# Side-chain changes in a minibinder against a Polyporales protein-tyrosine-phosphatase

The target is a protein-tyrosine-phosphatase from Polyporales.

Target sequence: MPVLDVDVLPLKHTSPRTLVPEHRSPPRADTLVSMLRSLTVDDYFQRRALRNTCTQRSPVDDFFPQASEIIPGLFVADLYTATSLAVLEQLAITHVVSVVRKPDFRYPRTVKHLCIPVEDRTDNDLLGYLDHAVAWIRDALAQDGRVLVHCVWGMSRSASVMLAYLIAARSMSLDEALRIVRARRQIVRPNSGFMTQLKVYERVTRMREAQEKRRRERSESEAELDLDALARRLGISVAVLS

Starting binder sequence: MPPPESLEDAFHGIAYLEVMLEGRFISPNDIDSVKSMAEFLKKNYPDDPNGQRMIRVLELLIKYLEKKR

Predicted starting complex, target first:
């Protein structure tokens, strides 16, 4: 019979004292899972969800391993889903972006794999990878690929890469991109450091778009001037040259 | 995992930690995210019974992860 740490549970089945009187040994993983489970199956959480909606769906169901299709052919998921070959086959995934520091898994040769070695920490440099990640995803989708972007939890790192793609490749604001991603995957919540980096990326992307627009307009104007200059040097109308 | 912005976000984070720990996908790399959740609860919900229960379990999880470094 497993013995639960009664510090977390109100149920009486053992002594009310903690079984670990000092800080010498943390509980085992199975005990920690049981303690976490007691917090998430608390009647309060379920009653709150039912009272606020007429649905029977538990809020915990949104945290089960699953893939979320954000736009056609582009998915966000957790690590558990991303390492299930059955799920990858069901979704016809051809490309995977792993946003984890040290992936210890491999994909079949039929799956293209990009690794972005970033931890879910506010001080980690995600911004420095975003141009490469966005271009890689864009190229994959242009080839009719189906792309899965994942991290460990599918909430912060992979969501941030997805947001960057929507900002740069789909010309969305950060706020608009976040609303779209959360509509498909409710648990998405990038850490505050990544949100700051995404605001910078949004600004940089907008500046690049404005600069490219000015370059294109200047080049078109210069081409018109070149044609005019040539016509004047030859003594003929622009229409003859075009 | 991002820091929570509400008690409801903290409940969602707890549910995710349960699933990922049972699946053995949690590692010492996640320590800062767990600490951020505990610090959020201490700052914003110090007297909430559910917040206090969460903090106790999160601190045990942090010790567990630190031991695995």
């Amino acid at each position: 019979m497993p013995v639960l740490d009664v510090d977390v549970l109100p149920l009486k089945h053992t002594s009310p004292r903690t079984l670990v009187p000092e800080h010498r040994s943390p509980p085992r993983a199975d005990t920690l899972v049981s303690m976490l489970r007691s917090l998430t199956v608390d009647d309060y959480f379920q009653r709150r969800a039912l009272r606020n909606t007429c649905t029977q769906r538990s809020p915990v169901d949104d945290f089960f391993p699953q893939a979320s299709e954000i736009i056609p052919g582009l998915f966000v998921a957790d690590l558990y889903t991303a390492t299930s070959l059955a799920v990858l086959e069901q979704l016809a995934i051809t490309h995977v972006v792993s946003v984890v520091r040290k992936p210890d898994f491999r994909y079949p040769r039929t799956v293209k794999h990009l690794c972005i070695p970033v931890e879910d920490r506010t001080d980690n440099d995600l911004l420095g990878y975003l141009d490469h990640a966005v271009a890689w995803i864009r190229d994959a989708l242009a080839q009719d690929g189906r792309v899965l972007v994942h991290c460990v939890w599918g909430m912060s790192r992979s969501a941030s890469v997805m947001l960057a793609y929507l900002i740069a490749a789909r010309s969305m604001s950060l706020d608009e991109a976040l609303r779209i991603v959360r509509a498909r995957r409710q648990i998405v919540r990038p850490n505050s450091g990544f949100m700051t980096q995404l605001k910078v990326y949004e600004r940089v992307t907008r500046m690049r778009e404005a600069q490219e627009k000015r370059r294109r307009e200047r080049s078109e104007s210069e081409a018109e001037l070149d044609l005019d200059a040539l016509a004047r040097r030859l003594g003929i109308s622009v229409a003859v040259l075009s | 995992m991002p820091p929570p912005e509400s008690l409801e976000d903290a409940f969602h984070g707890i549910a995710y930690l349960e699933v990922m720990l049972e699946g053995r996908f949690i590692s010492p790399n996640d320590i800062d995210s767990v600490k951020s959740m505990a610090e959020f609860l201490k700052k914003n919900y110090p007297d909430d019974p559910n917040g206090q229960r969460m903090i106790r379990v999160l601190e045990l999880l942090i010790k567990y992860l630190e031991k695995k470094r």

Nothing here is measured in a lab: the structures and the effect of each change are computed predictions.

## Trial 1: P2F and H12R

Following P2F and H12R, the complex is predicted to be less stable than with the parent, the best design so far, here the starting binder. A loop proline becomes aromatic and a helix 1 histidine becomes positively charged. Neither design is placed reliably on the target, so contacts cannot explain the difference.

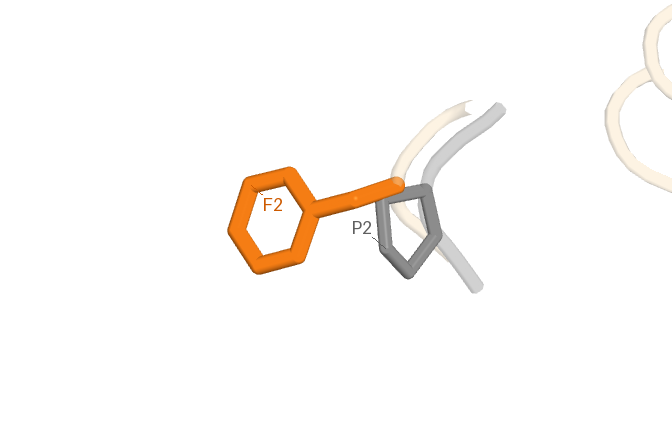
P2F, with the old side chain gray and the new one orange; target residues, blue in close-ups, are too distant to appear here. The close-ups each come from a single predicted structure, whose polar contacts are dashed; the description keeps to bonds found in a majority of the models.

## Trial 2: E18K and R56A

In the E18K and R56A variant, predicted binding is weaker than in the parent. The changes reverse a charge in helix 1 and remove one from helix 3. Both binding modes are uncertain, leaving the cause open.

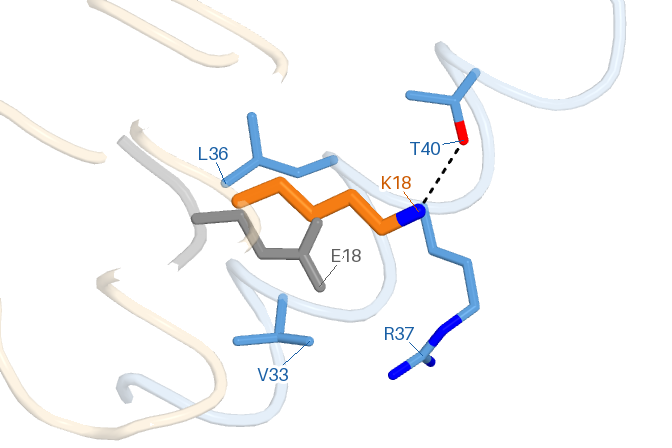
E18K with target Val33, Leu36, Arg37 and Thr40.

## Trial 3: L61V and K67S

With L61V and K67S, interaction with the target is expected to be favoured. The binder now takes a defined position, with Val61 against target Leu32 and Ser67 against target Pro26. Shorter side chains may let helix 3 settle onto this nonpolar surface, although neither change is tested alone. Both are carried forward in the new parent.

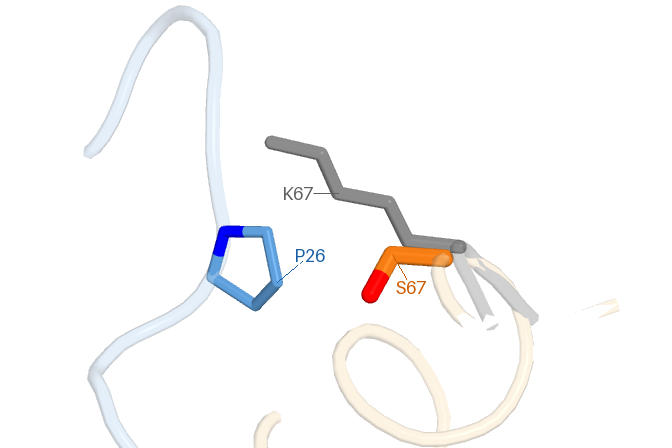
K67S beside target Pro26, with the old binder superimposed on the new pose.

## Trial 4: E5D and D9A

Following E5D and D9A, the modelled complex is far less stable. In the parent, loop residue Glu5 forms a salt bridge with target Arg157, which a shorter aspartate may struggle to reach. D9A removes a helix 1 charge near the similarly charged target Asp120, but any relief is insufficient, and the variant has no reliable placement.

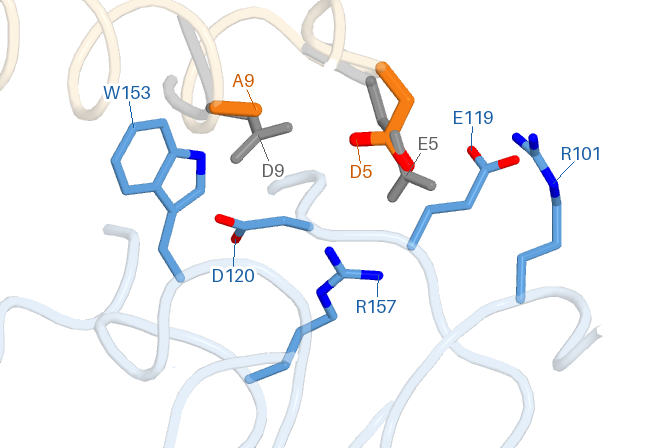
D9A and E5D overlaid on the parent's pose, with target Arg101, Asp120, Trp153 and Arg157.

## Trial 5: P2F and L60H

In the P2F and L60H variant, computed binding is far weaker than in the parent. The parent's Pro2 rests on target Val152 and Trp153, and its helix 3 Leu60 on target Pro27 and Met35. A polar histidine may suit the latter patch poorly, or phenylalanine may crowd the former; the variant's position is too uncertain to tell.

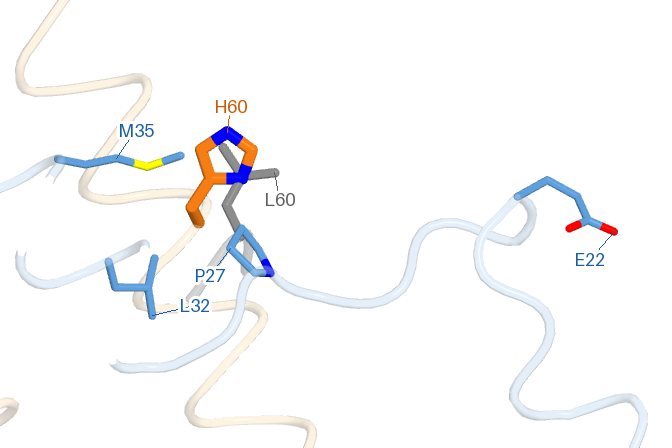
L60H with target Glu22, Pro27, Leu32 and Met35.

## Trial 6: E8H and M54I

With E8H and M54I, interaction is predicted to be strongly disfavoured. In the parent, Glu8 of helix 1 meets target Thr122 and Asn191, while Met54 of helix 3 meets target Leu39. The variant lacks a dependable binding mode. Losing the acid, or replacing flexible methionine with branched isoleucine, could be responsible.

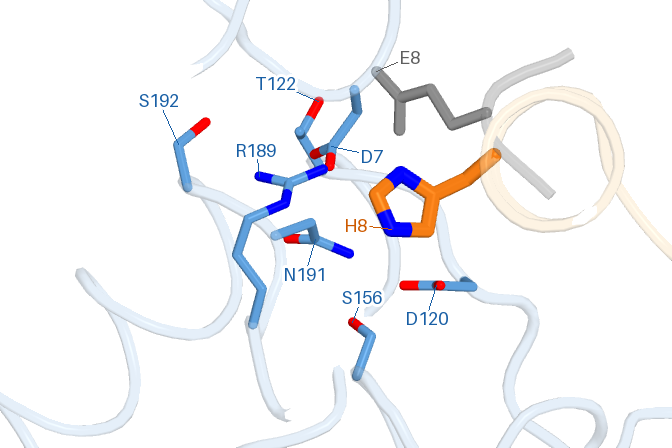
E8H with target residues including Asp120, Thr122, Arg189 and Asn191.

## Trial 7: F11Y and Y64L

Following F11Y and Y64L, the complex is expected to be much less stable. The parent's Phe11, in helix 1, lies against target Thr40, Phe45 and Arg189, and its Tyr64, in helix 3, covers target Pro26, Ala29 and Leu32. The added hydroxyl may fit poorly, or leucine may fail to replace the broad ring. The new contacts cannot be assigned.

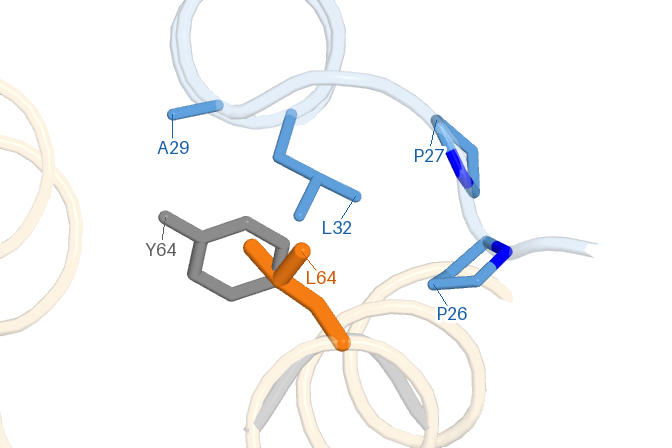
Y64L overlaid on the parent's pose, with target Pro26, Pro27, Ala29 and Leu32.

## Trial 8: P2L and V57L

In the P2L and V57L variant, predicted binding is much weaker than in the parent. Binder Val57, in helix 3, sits among target Met35, Leu36 and Leu39, and leucine keeps its hydrophobic character while adding bulk. P2L may loosen the loop that meets target Val152 and Trp153. Where the variant sits is unclear.

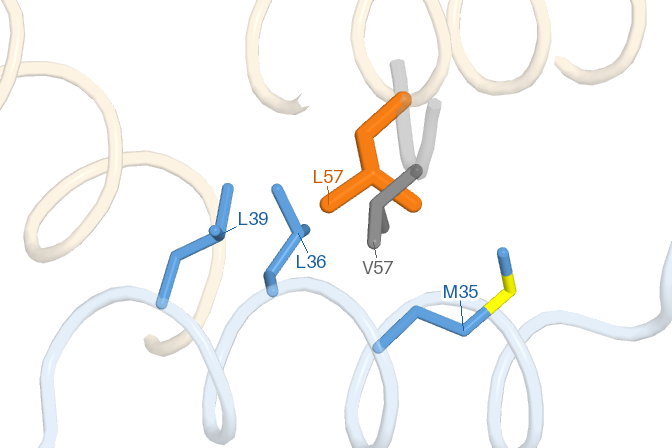
V57L with target Met35, Leu36 and Leu39.

## Trial 9: D9N and L21F

With D9N and L21F, the modelled interaction is strongly disfavoured. Asparagine removes the charge of binder Asp9 while roughly keeping its shape. Further along helix 1, Leu21 fits against target Ala29, Leu32 and Val33, where phenylalanine may be too large. No trustworthy placement is available to test either explanation.

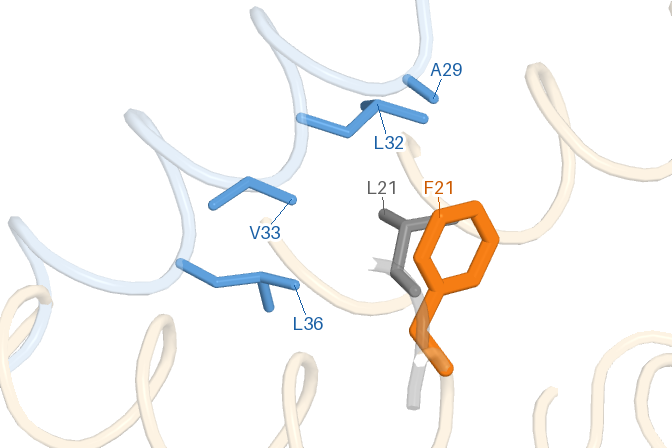
L21F overlaid on the parent's pose, with target Ala29, Leu32, Val33 and Leu36.

## Trial 10: D9A and L60V

Following D9A and L60V, the predicted complex is far less stable, and its geometry is uncertain. Valine may fall short of target Pro27 and Met35, which binder Leu60 reaches. Removing Asp9 again accompanies a large loss, suggesting that this binder acid is useful despite its proximity to target Asp120.

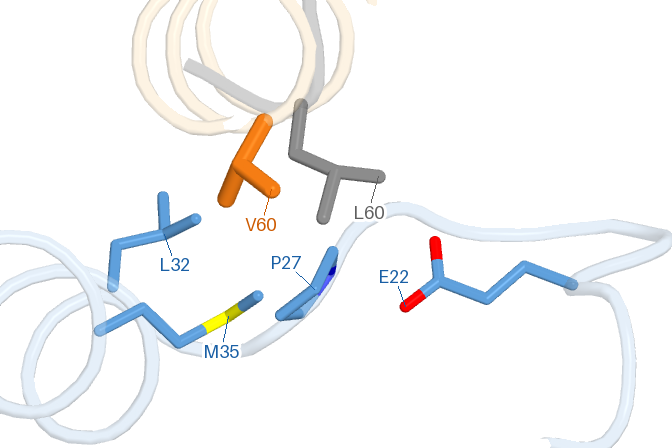
L60V overlaid on the parent's pose, with target Glu22, Pro27, Leu32 and Met35.

## Trial 11: F11R and F25Q

In the F11R and F25Q variant, predicted binding is far stronger than in the parent. Where binder Phe11 lies against target Thr40, Phe45 and Arg189, Arg11 only grazes target Leu39 and Thr40. Loop residue Gln25 keeps the contact that Phe25 makes with target Val60.

These local contacts do not explain the gain, which may reflect a shift in how the binder sits. Its Met1 gains a backbone hydrogen bond to target Tyr80, while its Pro2 and Glu5 reach target Leu79 and Val100, respectively. Binder Glu8 leaves target Thr122 and Asn191, and binder Ala15 leaves target Tyr44. Neither change can be credited alone, and both pass into the new parent.

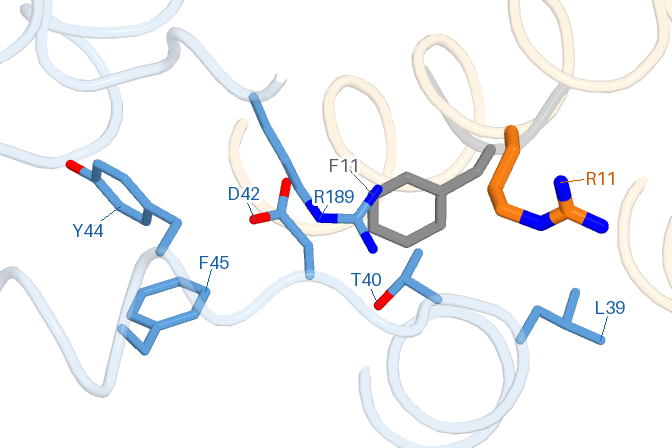
F11R with target Leu39, Thr40, Asp42, Tyr44, Phe45 and Arg189.

## Trial 12: A15F and E22R

With A15F and E22R, both in helix 1, interaction is expected to be strongly disfavoured. Binder Phe15 keeps alanine's contact with target Phe63 and adds target Leu50. E22R replaces a salt bridge to target Arg37 with neighbouring positive charges, a plausible penalty. Binder Asp9, Ile14 and Val19 also lose some packing, perhaps because the new ring displaces the helix.

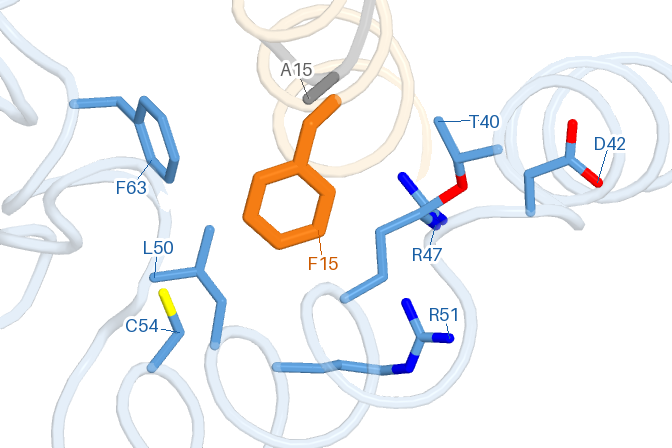
A15F with target residues including Thr40, Leu50 and Phe63.

## Trial 13: D9P and L21H

Following D9P and L21H, the computed complex is far less stable, with no well-defined arrangement. In this parent, Asp9 touches target Val152, makes a backbone hydrogen bond with target Trp153 and forms a salt bridge with target Arg157. Proline removes the charge and may distort helix 1. Histidine brings polarity to a position facing the hydrophobic target Leu32 and Val33.

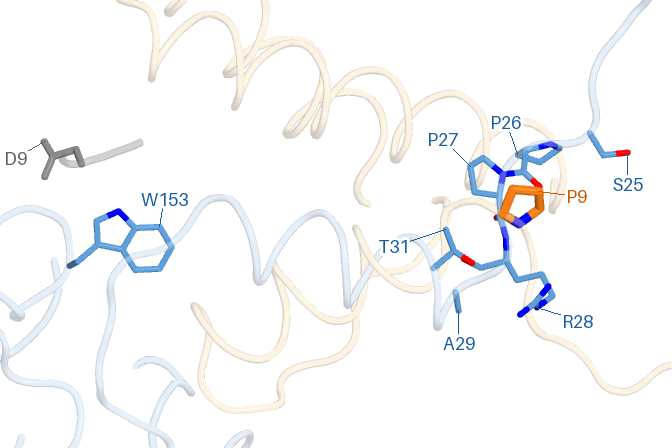
D9P overlaid on the parent's pose, with target residues including Pro26, Pro27, Arg28 and Trp153.

## Trial 14: I14F and Y16L

In the I14F and Y16L variant, modelled binding is far weaker than in the parent. In helix 1, Phe14 retains target Leu36 and Leu39 but loses Thr40, while Leu16 still meets target Phe63 and Trp153, probably less fully than an aromatic ring. Binder Glu5 also loses contact with target Arg101 and Lys102, and binder Met20 with target Phe63. A new hydrogen bond from binder Gln25 to target Ser58 apparently does not compensate.

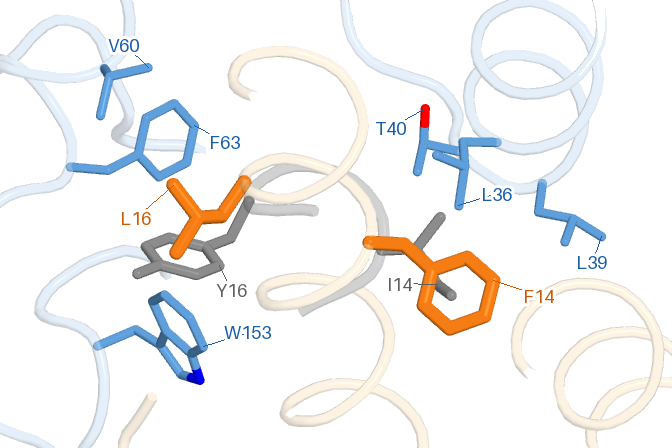
I14F and Y16L with target Leu36, Leu39, Thr40, Val60, Phe63 and Trp153.

## Trial 15: S6R and S67F

With S6R and S67F, interaction is predicted to be heavily disfavoured. The parent's loop residue Ser6 hydrogen-bonds to the backbone of target Asp120 and touches target Arg121, so arginine could bring both crowding and repulsion. Binder Ser67 only brushes target Pro26. The effect of a ring there is unclear, since the variant cannot be placed reliably.

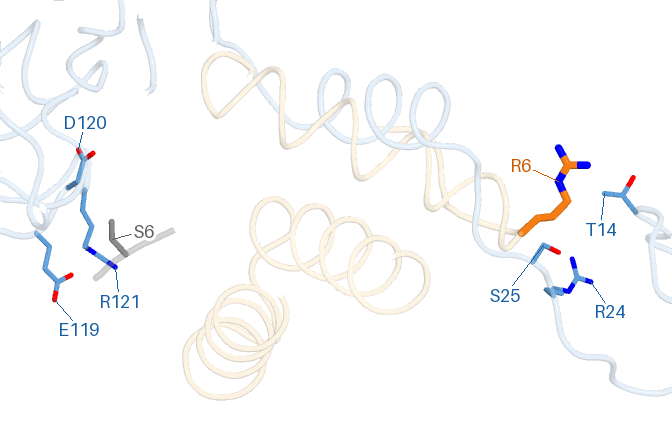
S6R overlaid on the parent's pose, with target residues including Glu119, Asp120 and Arg121.

## Trial 16: V57L and K63H

Following V57L and K63H, both in helix 3, the modelled complex is less stable. Binder Leu57 keeps valine's partners, target Met35, Leu36 and Leu39. Whereas binder Lys63 skims target Pro26, His63 rests against it and hydrogen-bonds to the backbone of target Arg24. However, binder Leu17 loses target Leu36. Extra bulk at position 57 may disturb nearby packing, which would also fit trial 8.

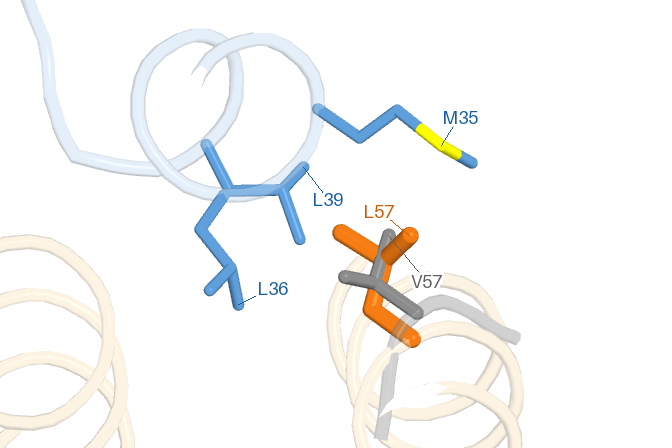
V57L with target Met35, Leu36 and Leu39.

## Trial 17: M20I and E22L

In the M20I and E22L variant, expected binding is much weaker than in the parent, and the binding mode is unresolved. The parent's Met20, in helix 1, reaches target Val60, Phe63 and Phe64, a cluster that branched isoleucine may fit less well. Leucine cannot maintain the salt bridge from binder Glu22 to target Arg37.

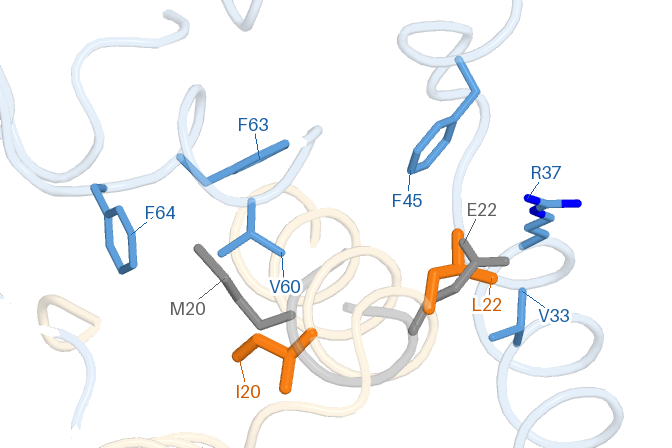
E22L and M20I with target Val33, Arg37, Phe45, Val60, Phe63 and Phe64.

## Trial 18: V19F and E22N

With V19F and E22N, the computed interaction is strongly disfavoured. In helix 1, Phe19 keeps target Pro59, Val60 and Phe63 but loses Phe45, and Asn22 keeps target Val33 but loses the Arg37 salt bridge. Binder Glu5, Asp9 and Met20 also lose contacts, and gains such as a salt bridge from binder Arg24 to target Asp30 appear insufficient. Every replacement of Glu22 accompanies a large loss, suggesting that its charge matters, though none is tested alone.

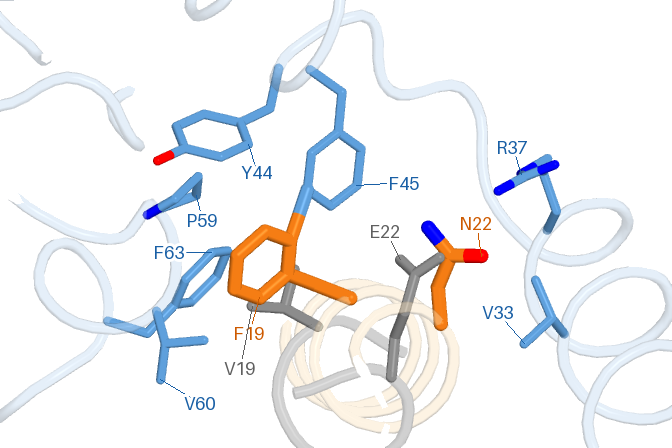
V19F and E22N with target Val33, Arg37, Phe45, Pro59, Val60 and Phe63.

## The final design

The best design is the trial 11 variant, which carries F11R, F25Q, L61V and K67S. It has a confidently modelled interface and is predicted to bind far better than the start.

Final sequence: MPPPESLEDARHGIAYLEVMLEGRQISPNDIDSVKSMAEFLKKNYPDDPNGQRMIRVLELVIKYLESKR

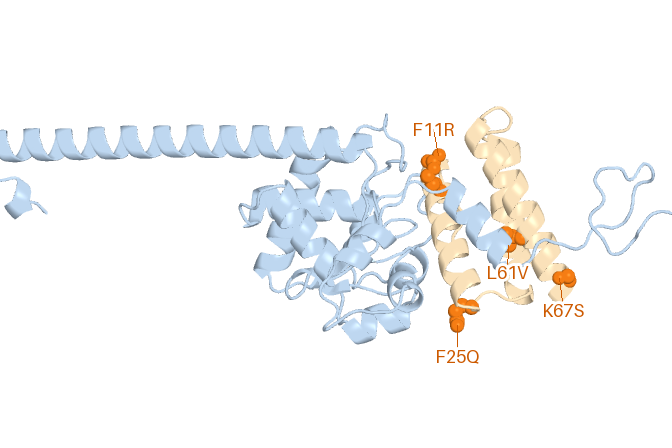
The whole final complex, with the target pale blue, the binder pale orange and side chains that differ from the start as orange spheres.

## What this target wants from a binder

Because all changes come in pairs, preferences at single positions are inferences. Near the binder's N-terminus, the predictions favour proline at position 2 against target Val152 and Trp153, acids at 5 and 9 to pair with target Arg157, and a small hydrogen-bonding residue at 6 beside target Asp120.

Along helix 1, they favour binder Ile14 and Leu21 against the target helix spanning Leu32 to Leu39, with glutamates at 18 and 22 beside target Arg37. The hydrophobic patch around target Phe63 takes the binder's small Ala15, aromatic Tyr16, compact Val19 and flexible Met20. In helix 3, Val57, Leu60 and Tyr64 cover nonpolar target residues from Pro27 to Leu39.

At the margins, the predictions favour the shorter binder pair Val61 and Ser67, and the polar pair Arg11 and Gln25 over phenylalanines. They argue against removing the acids that face target arginines, enlarging snugly fitted aliphatic residues, and placing histidine where leucine meets a hydrophobic surface.